# Tuning a nanobody against a bacterial ABM domain-containing protein

Target, an ABM domain-containing protein: MILRLWRTRIVLARESEYQRFANERSLPMFRSQSGFLGLYFSGSGEERVVVTVWTSGSAAEALEVSPTYLSTVAAIQEQGFLRPPQSVEVLEIQGTTFPT

Starting nanobody, numbered sequentially rather than by an antibody scheme: DVQLVESGGGLVQPGGSLRLSCAASGDISRIIVTGWYRQAPGKQRELVATITRKGTTVYADSVKGRFTISRDNAKNTVYLQMNSLRPEDTAVYYCNAKTFRLNRPTEYYWGQGTLVTVSS

Co-folded model of the target and the binder:
């Protein structure tokens, strides 16, 4: 399994617009992707992180070239509430555990 | 270690056309998406068009039907054909390449930019 971390800063006064975009555009886009297993929207202050989980490295790579993903990236950048720095990390999940 | 060199910018009248080129060199095997961005004075850099290694294209709404992104694999070059140019297309146009590496940060490479001026 693959963990993908997308990080950005945002204009804090526009936090509700960011979250609305995340829920109404980004989430449906991720749910449409083959190999998508789940996500977390998170952050603190001006920092935001989107954590997504994927079945394989091939699924995570397929996201990066997906037309719906590329369109979503264009749309969120056009909103003007994102601030640098931005980053993506794509990591192998080497273990998991959950309380029972 | 990817180098991108843009060319083809210039001055053109409204309604005119230009073709931009972006030649890639270095460790190009990891490039998964190549694209064009633009930045007008006083504005944020914005996406114009992208093309994937397999030829999938995405365009900003403002350029759909007027601009065409394409690639020549033999030359490792990506083109932006800009038709029906408008004054609002005036900007510095930058080529961008995104690489993919598992267990590494995604890396983005930028060219130096080429100026496009649309003015009578």
């Amino acid at each position: 399994m693959i963990l993908r971390l997308w990080r950005t800063r945002i204009v804090l006064a526009r936090e509700s617009e960011y979250q609305r975009f995340a829920n109404e555009r980004s989430l449906p886009m991720f749910r449409s992707q083959s190999g998508f297993l789940g996500l977390y929207f998170s952050g603190s202050g001006e920092e935001r992180v989107v954590v997504t989980v994927w079945t394989s490295g091939s699924a995570a790579e397929a996201l990066e070239v997906s037309p719906t993903y590329l369109s979503t990236v264009a749309a969120i950048q056009e909103q003007g509430f994102l601030r640098p720095p931005q980053s993506v990390e794509v990591l192998e999940i080497q273990g998991t555990t959950f309380p029972t | 270690d990817v180098q991108l060199v843009e060319s083809g910018g210039g001055l053109v009248q409204p309604g005119g056309s230009l073709r931009l080129s972006c030649a890639a060199s270095g460790d190009i095997s990891r490039i998964i998406v190549t694209g064009w961005y633009r930045q007008a004075p006083g504005k944020q850099r914005e996406l114009v068009a992208t093309i994937t290694r397999k030829g999938t294209t995405v365009y900003a709404d403002s350029v759909k039907g007027r601009f065409t992104i394409s690639r020549d694999n033999a030359k490792n070059t990506v083109y932006l054909q800009m038709n029906s140019l408008r004054p609002e297309d005036t900007a510095v146009y930058y080529c961008n390449a995104k690489t993919f590496r598992l267990n590494r940060p995604t890396e983005y490479y930028w060219g130096q930019g080429t100026l496009v001026t649309v003015s009578s």

Every structure and binding effect here is a computed guess, presumably a reasonable one, and none has been measured.

## Step 1: leucine in place of Phe100, threonine in place of Asn103, asparagine in place of Tyr108

Predicted affinity falls sharply, and the model cannot place the variant with confidence. All three substitutions lie in the binder's CDR3 loop. In the starting design, Phe100 rests against the target's Ala60, Glu61, Glu64 and Val90, Asn103 hydrogen-bonds to target Val90 and Glu92, and Tyr108 only grazes target Val88. Two well-connected residues change together, so neither can be blamed alone.

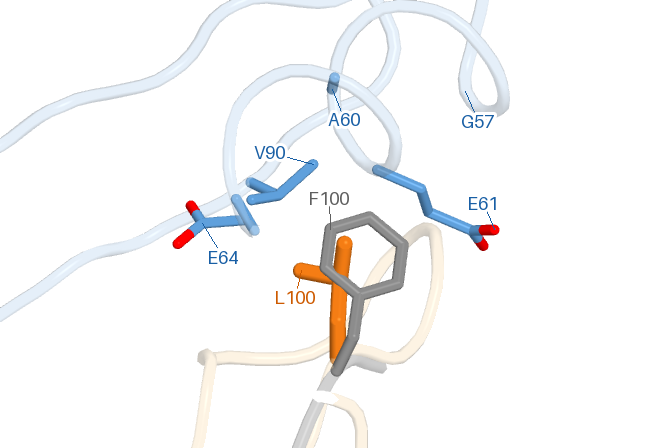
Leucine in place of Phe100 near target Ala60, Glu61, Glu64 and Val90, with the old side chain gray, the new one orange and target residues blue. Dashes in these pictures mark polar contacts in a single prediction; the discussion ignores those that don't recur across predictions.

## Step 2: tyrosine in place of Phe100, proline in place of Arg104, tryptophan in place of Tyr108

Again predicted affinity falls steeply, with no reliable pose. Binder Arg104 and Tyr108 had only glancing contacts, but proline restricts the backbone and removes its hydrogen-bond donor. Tyrosine, meanwhile, adds a hydroxyl that may not fit the site around Phe100.

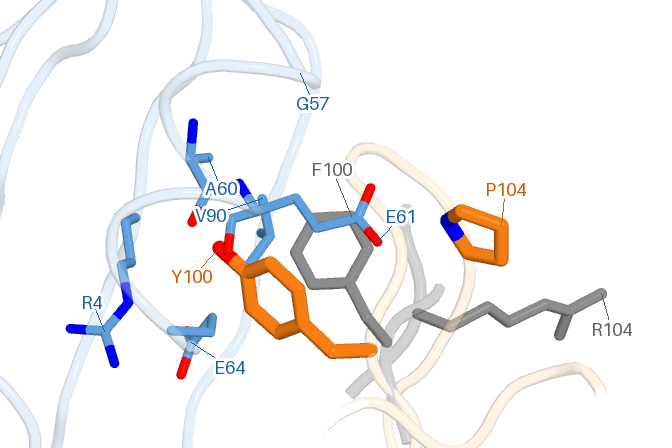
Tyrosine in place of Phe100 and proline in place of Arg104, laid onto the earlier pose near target Glu61, Glu64 and Val90.

## Step 3: glycine in place of Arg53, tryptophan in place of Leu102, histidine in place of Arg104

This trio lowers predicted affinity and leaves the pose uncertain. The binder's Leu102, in CDR3, sat against target Ile2, Val90 and Glu92, where tryptophan may be too bulky. Losing two peripheral arginines, including Arg53 in CDR2, could also matter beside a glutamate-rich surface.

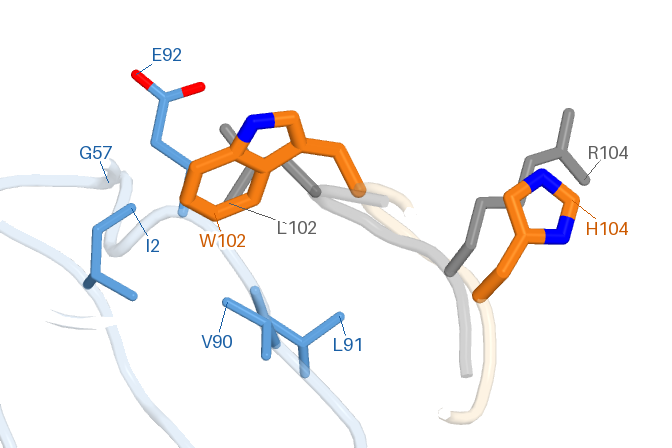
Tryptophan in place of Leu102 and histidine in place of Arg104, near target Ile2, Val90 and Glu92.

## Step 4: serine in place of Thr106

Predicted affinity holds steady, and the starting design remains the running best. Like threonine, serine at this CDR3 position touches target Val88 and hydrogen-bonds to it backbone to backbone, so the methyl group seems dispensable. Elsewhere, binder Lys98 loses its bond to the backbone of target Glu64 and sits near the like-charged Arg4.

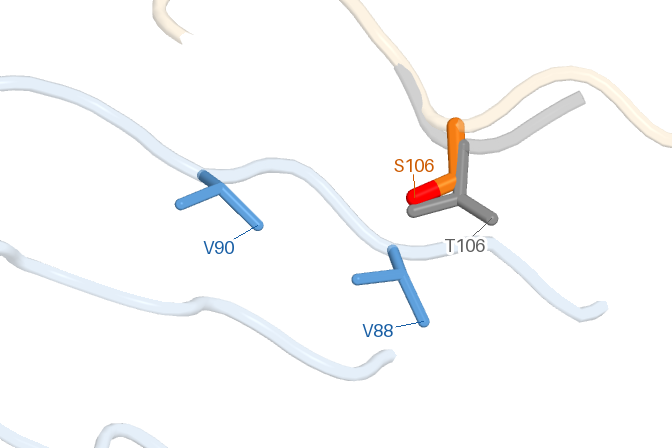
Serine in place of Thr106, beside target Val88 and Val90.

## Step 5: aspartate in place of Leu102

Predicted affinity falls, and no dependable pose emerges. Aspartate probably suits this spot poorly because it removes a greasy contact with target Ile2 and Val90 while bringing negative charge toward Glu92.

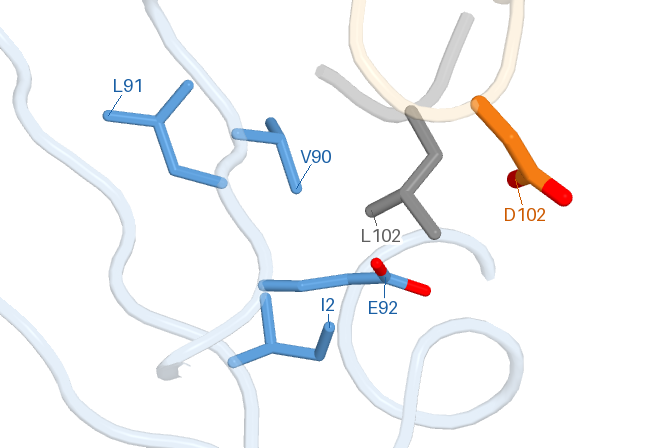
Aspartate in place of Leu102, laid onto the earlier pose near target Ile2, Val90 and Glu92.

## Step 6: asparagine in place of Thr52, tyrosine in place of Phe100, tryptophan in place of Pro105

The result is a large fall in predicted affinity, without a trustworthy pose. In CDR2, Thr52 leaned on target Val65, a nonpolar partner less suited to asparagine. In CDR3, Pro105 only brushed target Val88 and Glu89. Tyrosine at 100 is a recurring suspect, though it is not isolated here.

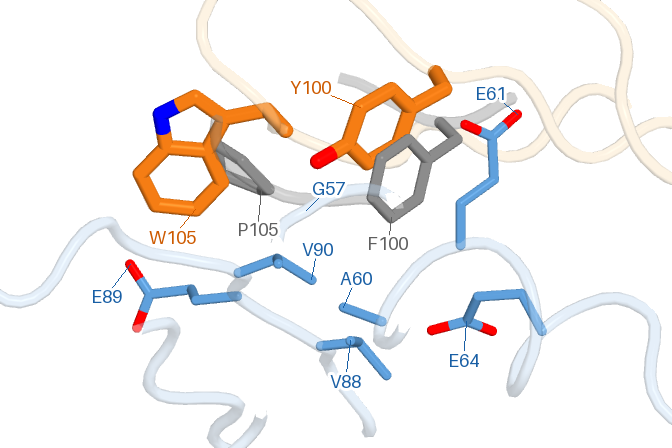
Tyrosine in place of Phe100 and tryptophan in place of Pro105, laid onto the earlier pose near target Glu64, Val88, Glu89 and Val90.

## Step 7: valine in place of Thr56, isoleucine in place of Leu102

Predicted affinity rises, making this the running best. Valine keeps the CDR2 contact with target Pro67 and swaps a hydroxyl for a methyl, plausibly a better match for that nonpolar ring. Isoleucine keeps target Ile2 and Glu92 but gives up Val90, and binder Lys98 loses its bond to the Glu64 backbone. The contacts alone do not explain the gain, and either substitution could be responsible.

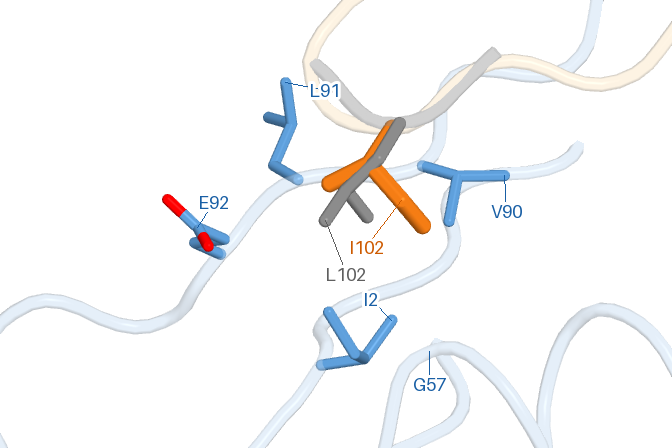
Isoleucine in place of Leu102, near target Ile2, Val90 and Glu92.

## Step 8: valine in place of Thr50, methionine in place of Phe100, phenylalanine in place of Arg104

Here predicted affinity falls. Methionine reaches the same four target residues as Phe100, Val50 in CDR2 settles against target Leu70, and Phe104 remains peripheral. However, binder Val33 loses Leu70, and Ile102 and Asn103 stop packing against target Glu92. Binder Glu46 also nears the like-charged target Glu78. New contacts with target Pro67 and Arg83 apparently fail to compensate.

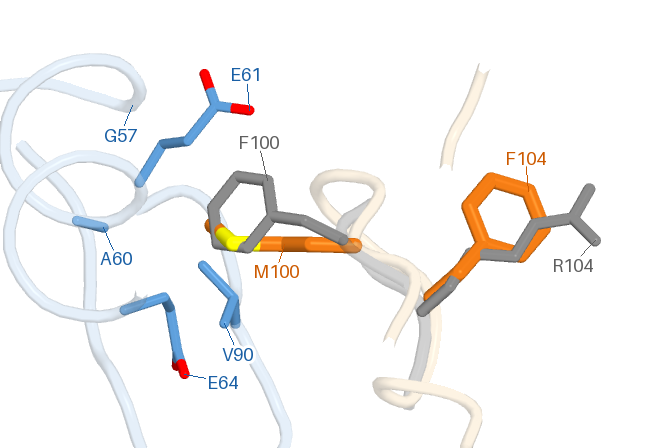
Methionine in place of Phe100 and phenylalanine in place of Arg104, near target Ala60, Glu61, Glu64 and Val90.

## Step 9: tyrosine in place of Pro105

Predicted affinity barely moves, so proline stays. Tyrosine does more locally, lying against target Ser87 and Glu89 and hydrogen-bonding to the latter, while binder Arg104 gains a backbone bond to target Val90. But binder Ile102 and Asn103 lose contacts with target Glu92, which may cancel the benefit.

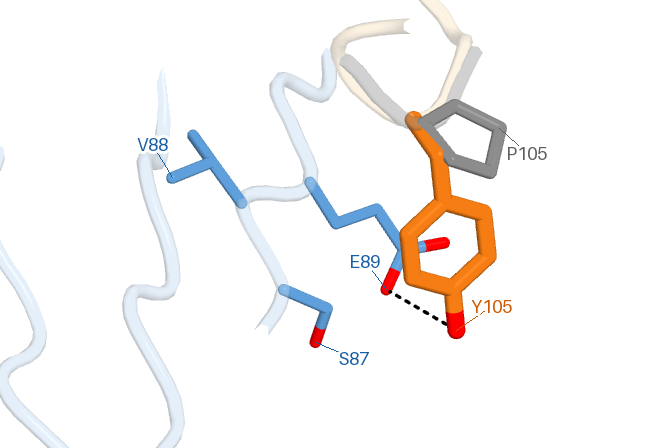
Tyrosine in place of Pro105, beside target Ser87, Val88 and Glu89.

## Step 10: tyrosine in place of Phe100, methionine in place of Ile102

Predicted affinity falls a long way, and the placement becomes unreliable. Methionine puts a flexible chain where isoleucine met target Ile2 and Glu92. This is also the third steep loss involving tyrosine at 100, suggesting that its hydroxyl is unwelcome, although it has company each time.

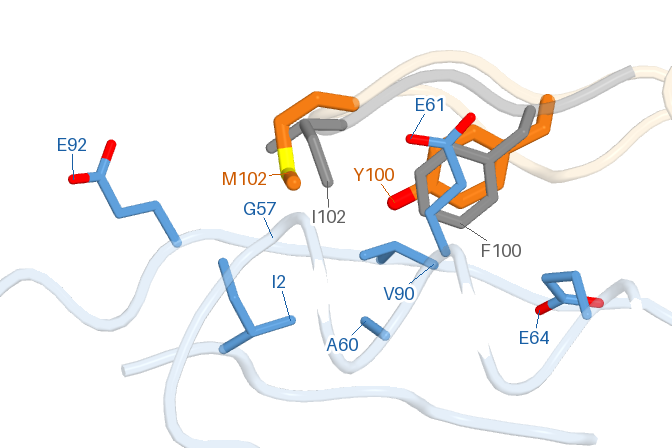
Tyrosine in place of Phe100 and methionine in place of Ile102, near target Ile2, Glu64, Val90 and Glu92.

## Step 11: isoleucine in place of Arg101

Predicted affinity is essentially unchanged, and the substitution is not kept. Both side chains merely skim target Val90, so this CDR3 position seems to contribute little directly.

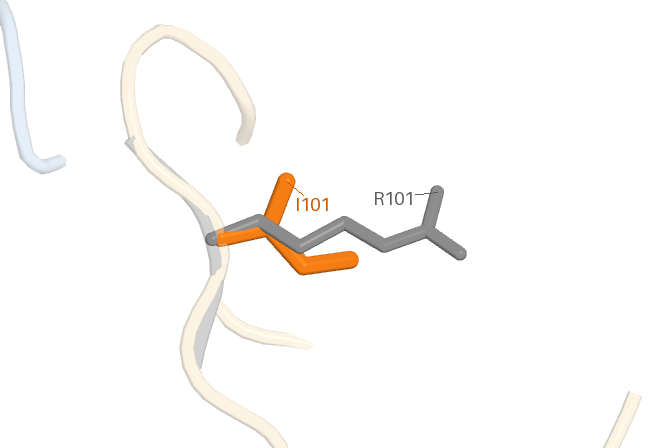
Isoleucine in place of Arg101, with no target residue close enough to draw.

## Step 12: arginine in place of Phe100

This single substitution brings a steep fall in predicted affinity and no credible pose. Target Glu61 and Glu64 might seem to invite a positive charge. The result suggests that their carbon stems, together with Ala60 and Val90, instead form a surface for a nonpolar ring.

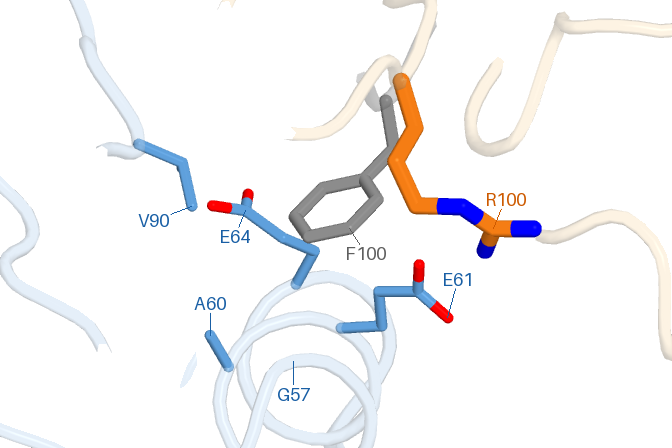
Arginine in place of Phe100, near target Ala60, Glu61, Glu64 and Val90.

## Step 13: leucine in place of Ile28, tyrosine in place of Pro105, alanine in place of Thr106

Predicted affinity rises, and all three join the running best. Tyr105 again engages target Ser87 and Glu89, and binder Arg104 again bonds to the Val90 backbone, this time with no loss at target Glu92. Ala106 stops packing on target Val88 but keeps the backbone bond, while binder Lys98 nears target Arg4. Neither residue at CDR1 position 28 touches the target consistently. Since tyrosine alone was neutral, the gain seems to need at least one of its companions.

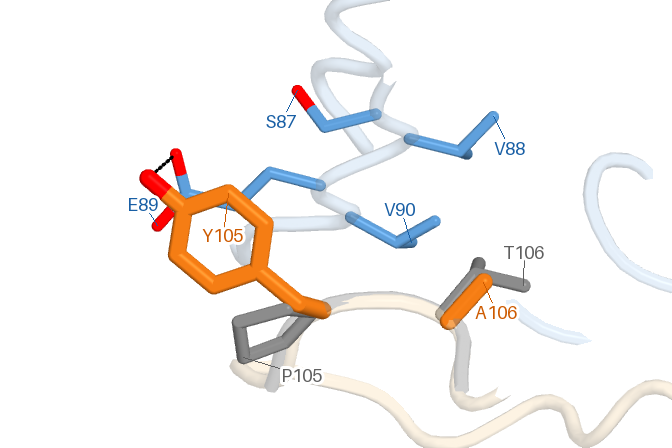
Tyrosine in place of Pro105 and alanine in place of Thr106, along target Ser87 to Val90.

## Step 14: valine in place of Ile32

Up goes predicted affinity, and valine is carried forward. In CDR1, isoleucine pressed against target Glu64 and Val65, whereas the shorter valine only brushes them and Glu61. Relief of crowding is possible, but the contacts do not establish why less contact helps.

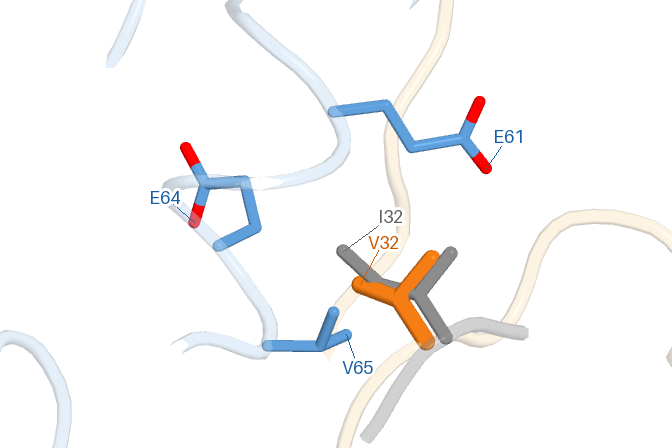
Valine in place of Ile32, near target Glu61, Glu64 and Val65.

## Step 15: arginine in place of Ile102

Predicted affinity falls heavily, leaving no convincing pose. Arginine could in principle pair with target Glu92, yet both charges have now fared badly here. Nonpolar packing against target Ile2 probably matters more.

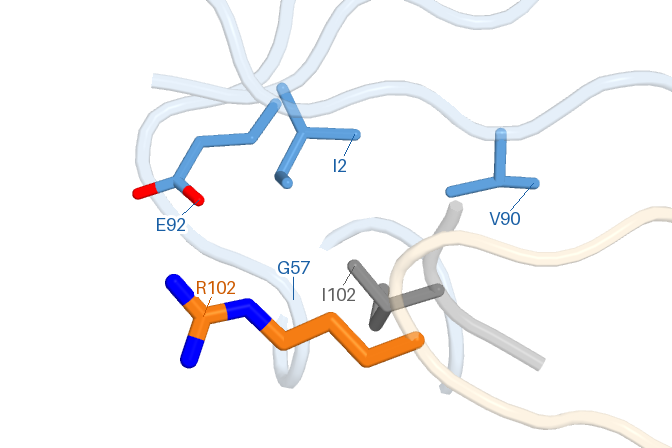
Arginine in place of Ile102, near target Ile2, Val90 and Glu92.

## Step 16: aspartate in place of Val33, phenylalanine in place of Val56, methionine in place of Asn103

A large fall in predicted affinity follows, and the pose is unresolved. Each substitution carries a risk. Aspartate puts charge where CDR1 met target Leu70, phenylalanine adds bulk at target Pro67, and methionine cannot reproduce asparagine's side-chain hydrogen bonding at target Glu92.

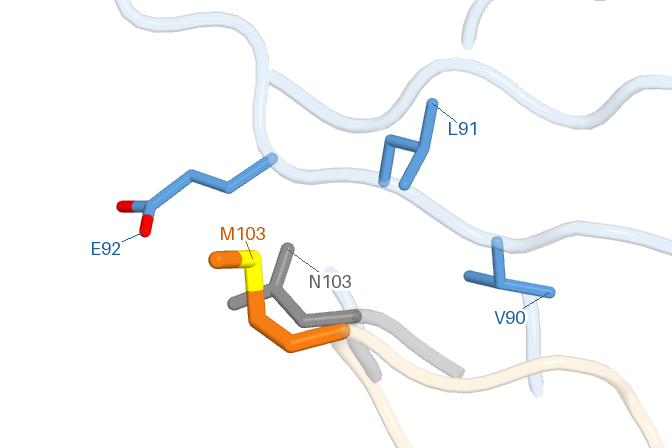
Methionine in place of Asn103, beside target Val90, Leu91 and Glu92.

## Step 17: tryptophan in place of Thr52, isoleucine in place of Val56, aspartate in place of Tyr108

Predicted affinity falls far below the running best, with no settled pose. The binder's Thr52 and Val56 fit against target Val65 and Pro67, and enlarging both may crowd that helical surface. The new charge at 108, where tyrosine grazed target Val88, could also contribute.

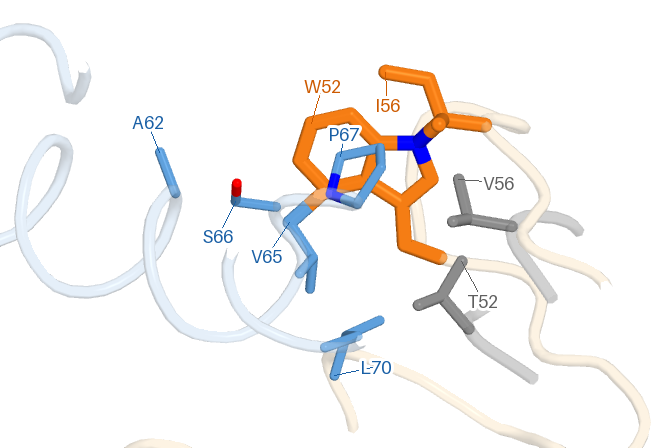
Tryptophan in place of Thr52 and isoleucine in place of Val56, near target Val65, Pro67 and Leu70.

## Step 18: isoleucine in place of Val58, tyrosine in place of Asn103, valine in place of Tyr105

The model predicts a sharp fall in affinity and cannot dock the variant confidently. Isoleucine enlarges the CDR2 residue lying on target Leu70 and Ser71. The other substitutions remove side chains that hydrogen-bond to target Glu92 and Glu89. Their individual costs cannot be separated.

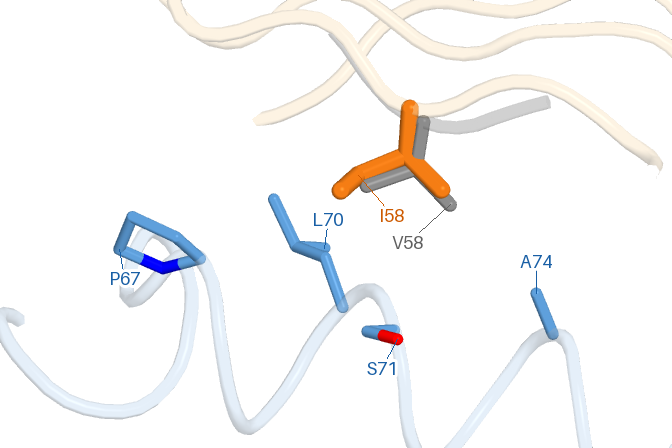
Isoleucine in place of Val58, near target Pro67, Leu70, Ser71 and Ala74.

## The final design

The overall best comes from step 14 and carries Leu28, Val32, Val56, Ile102, Tyr105 and Ala106. Its predicted affinity is far above that of the start, though confidence in the modelled interface is only moderate.

Final sequence: DVQLVESGGGLVQPGGSLRLSCAASGDLSRIVVTGWYRQAPGKQRELVATITRKGVTVYADSVKGRFTISRDNAKNTVYLQMNSLRPEDTAVYYCNAKTFRINRYAEYYWGQGTLVTVSS

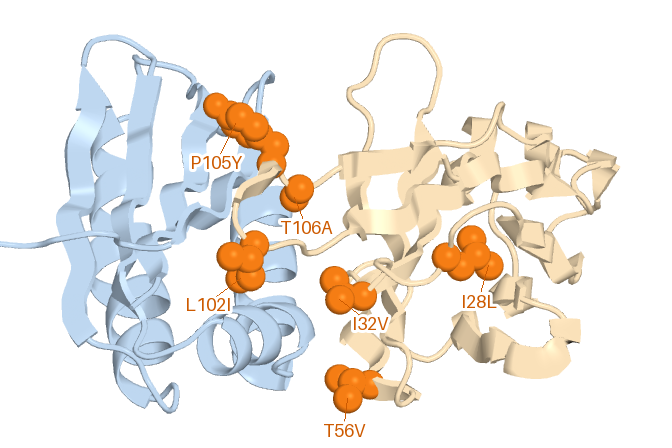
The final complex, with the target pale blue, the binder pale orange and side chains that differ from the start as orange spheres.

## What this target wants

The predictions favor a CDR3 that runs along the target's strand from Ser87 to Glu92, with backbone hydrogen bonds from binder positions 103, 104 and 106. They favor phenylalanine at 100 and a medium, branched, nonpolar side chain at 102. Asn103 and Tyr105 supply hydrogen bonds to target Glu92 and Glu89, while 106 can be small. Binder Lys98 forms a salt bridge with target Glu64.

Against the target's helical surface, the best models use compact side chains: valine at 32, 33, 56 and 58, and threonine at 52. From the framework, Leu47 meets target Ala74 and Gln44 bonds to target Arg83.

The clearest things to avoid are arginine at 100 and either charge at 102, each predicted to weaken binding on its own. Other replacements for Phe100, replacements for Asn103 and bulkier CDR2 residues also look unfavorable, though that evidence comes only from combined substitutions.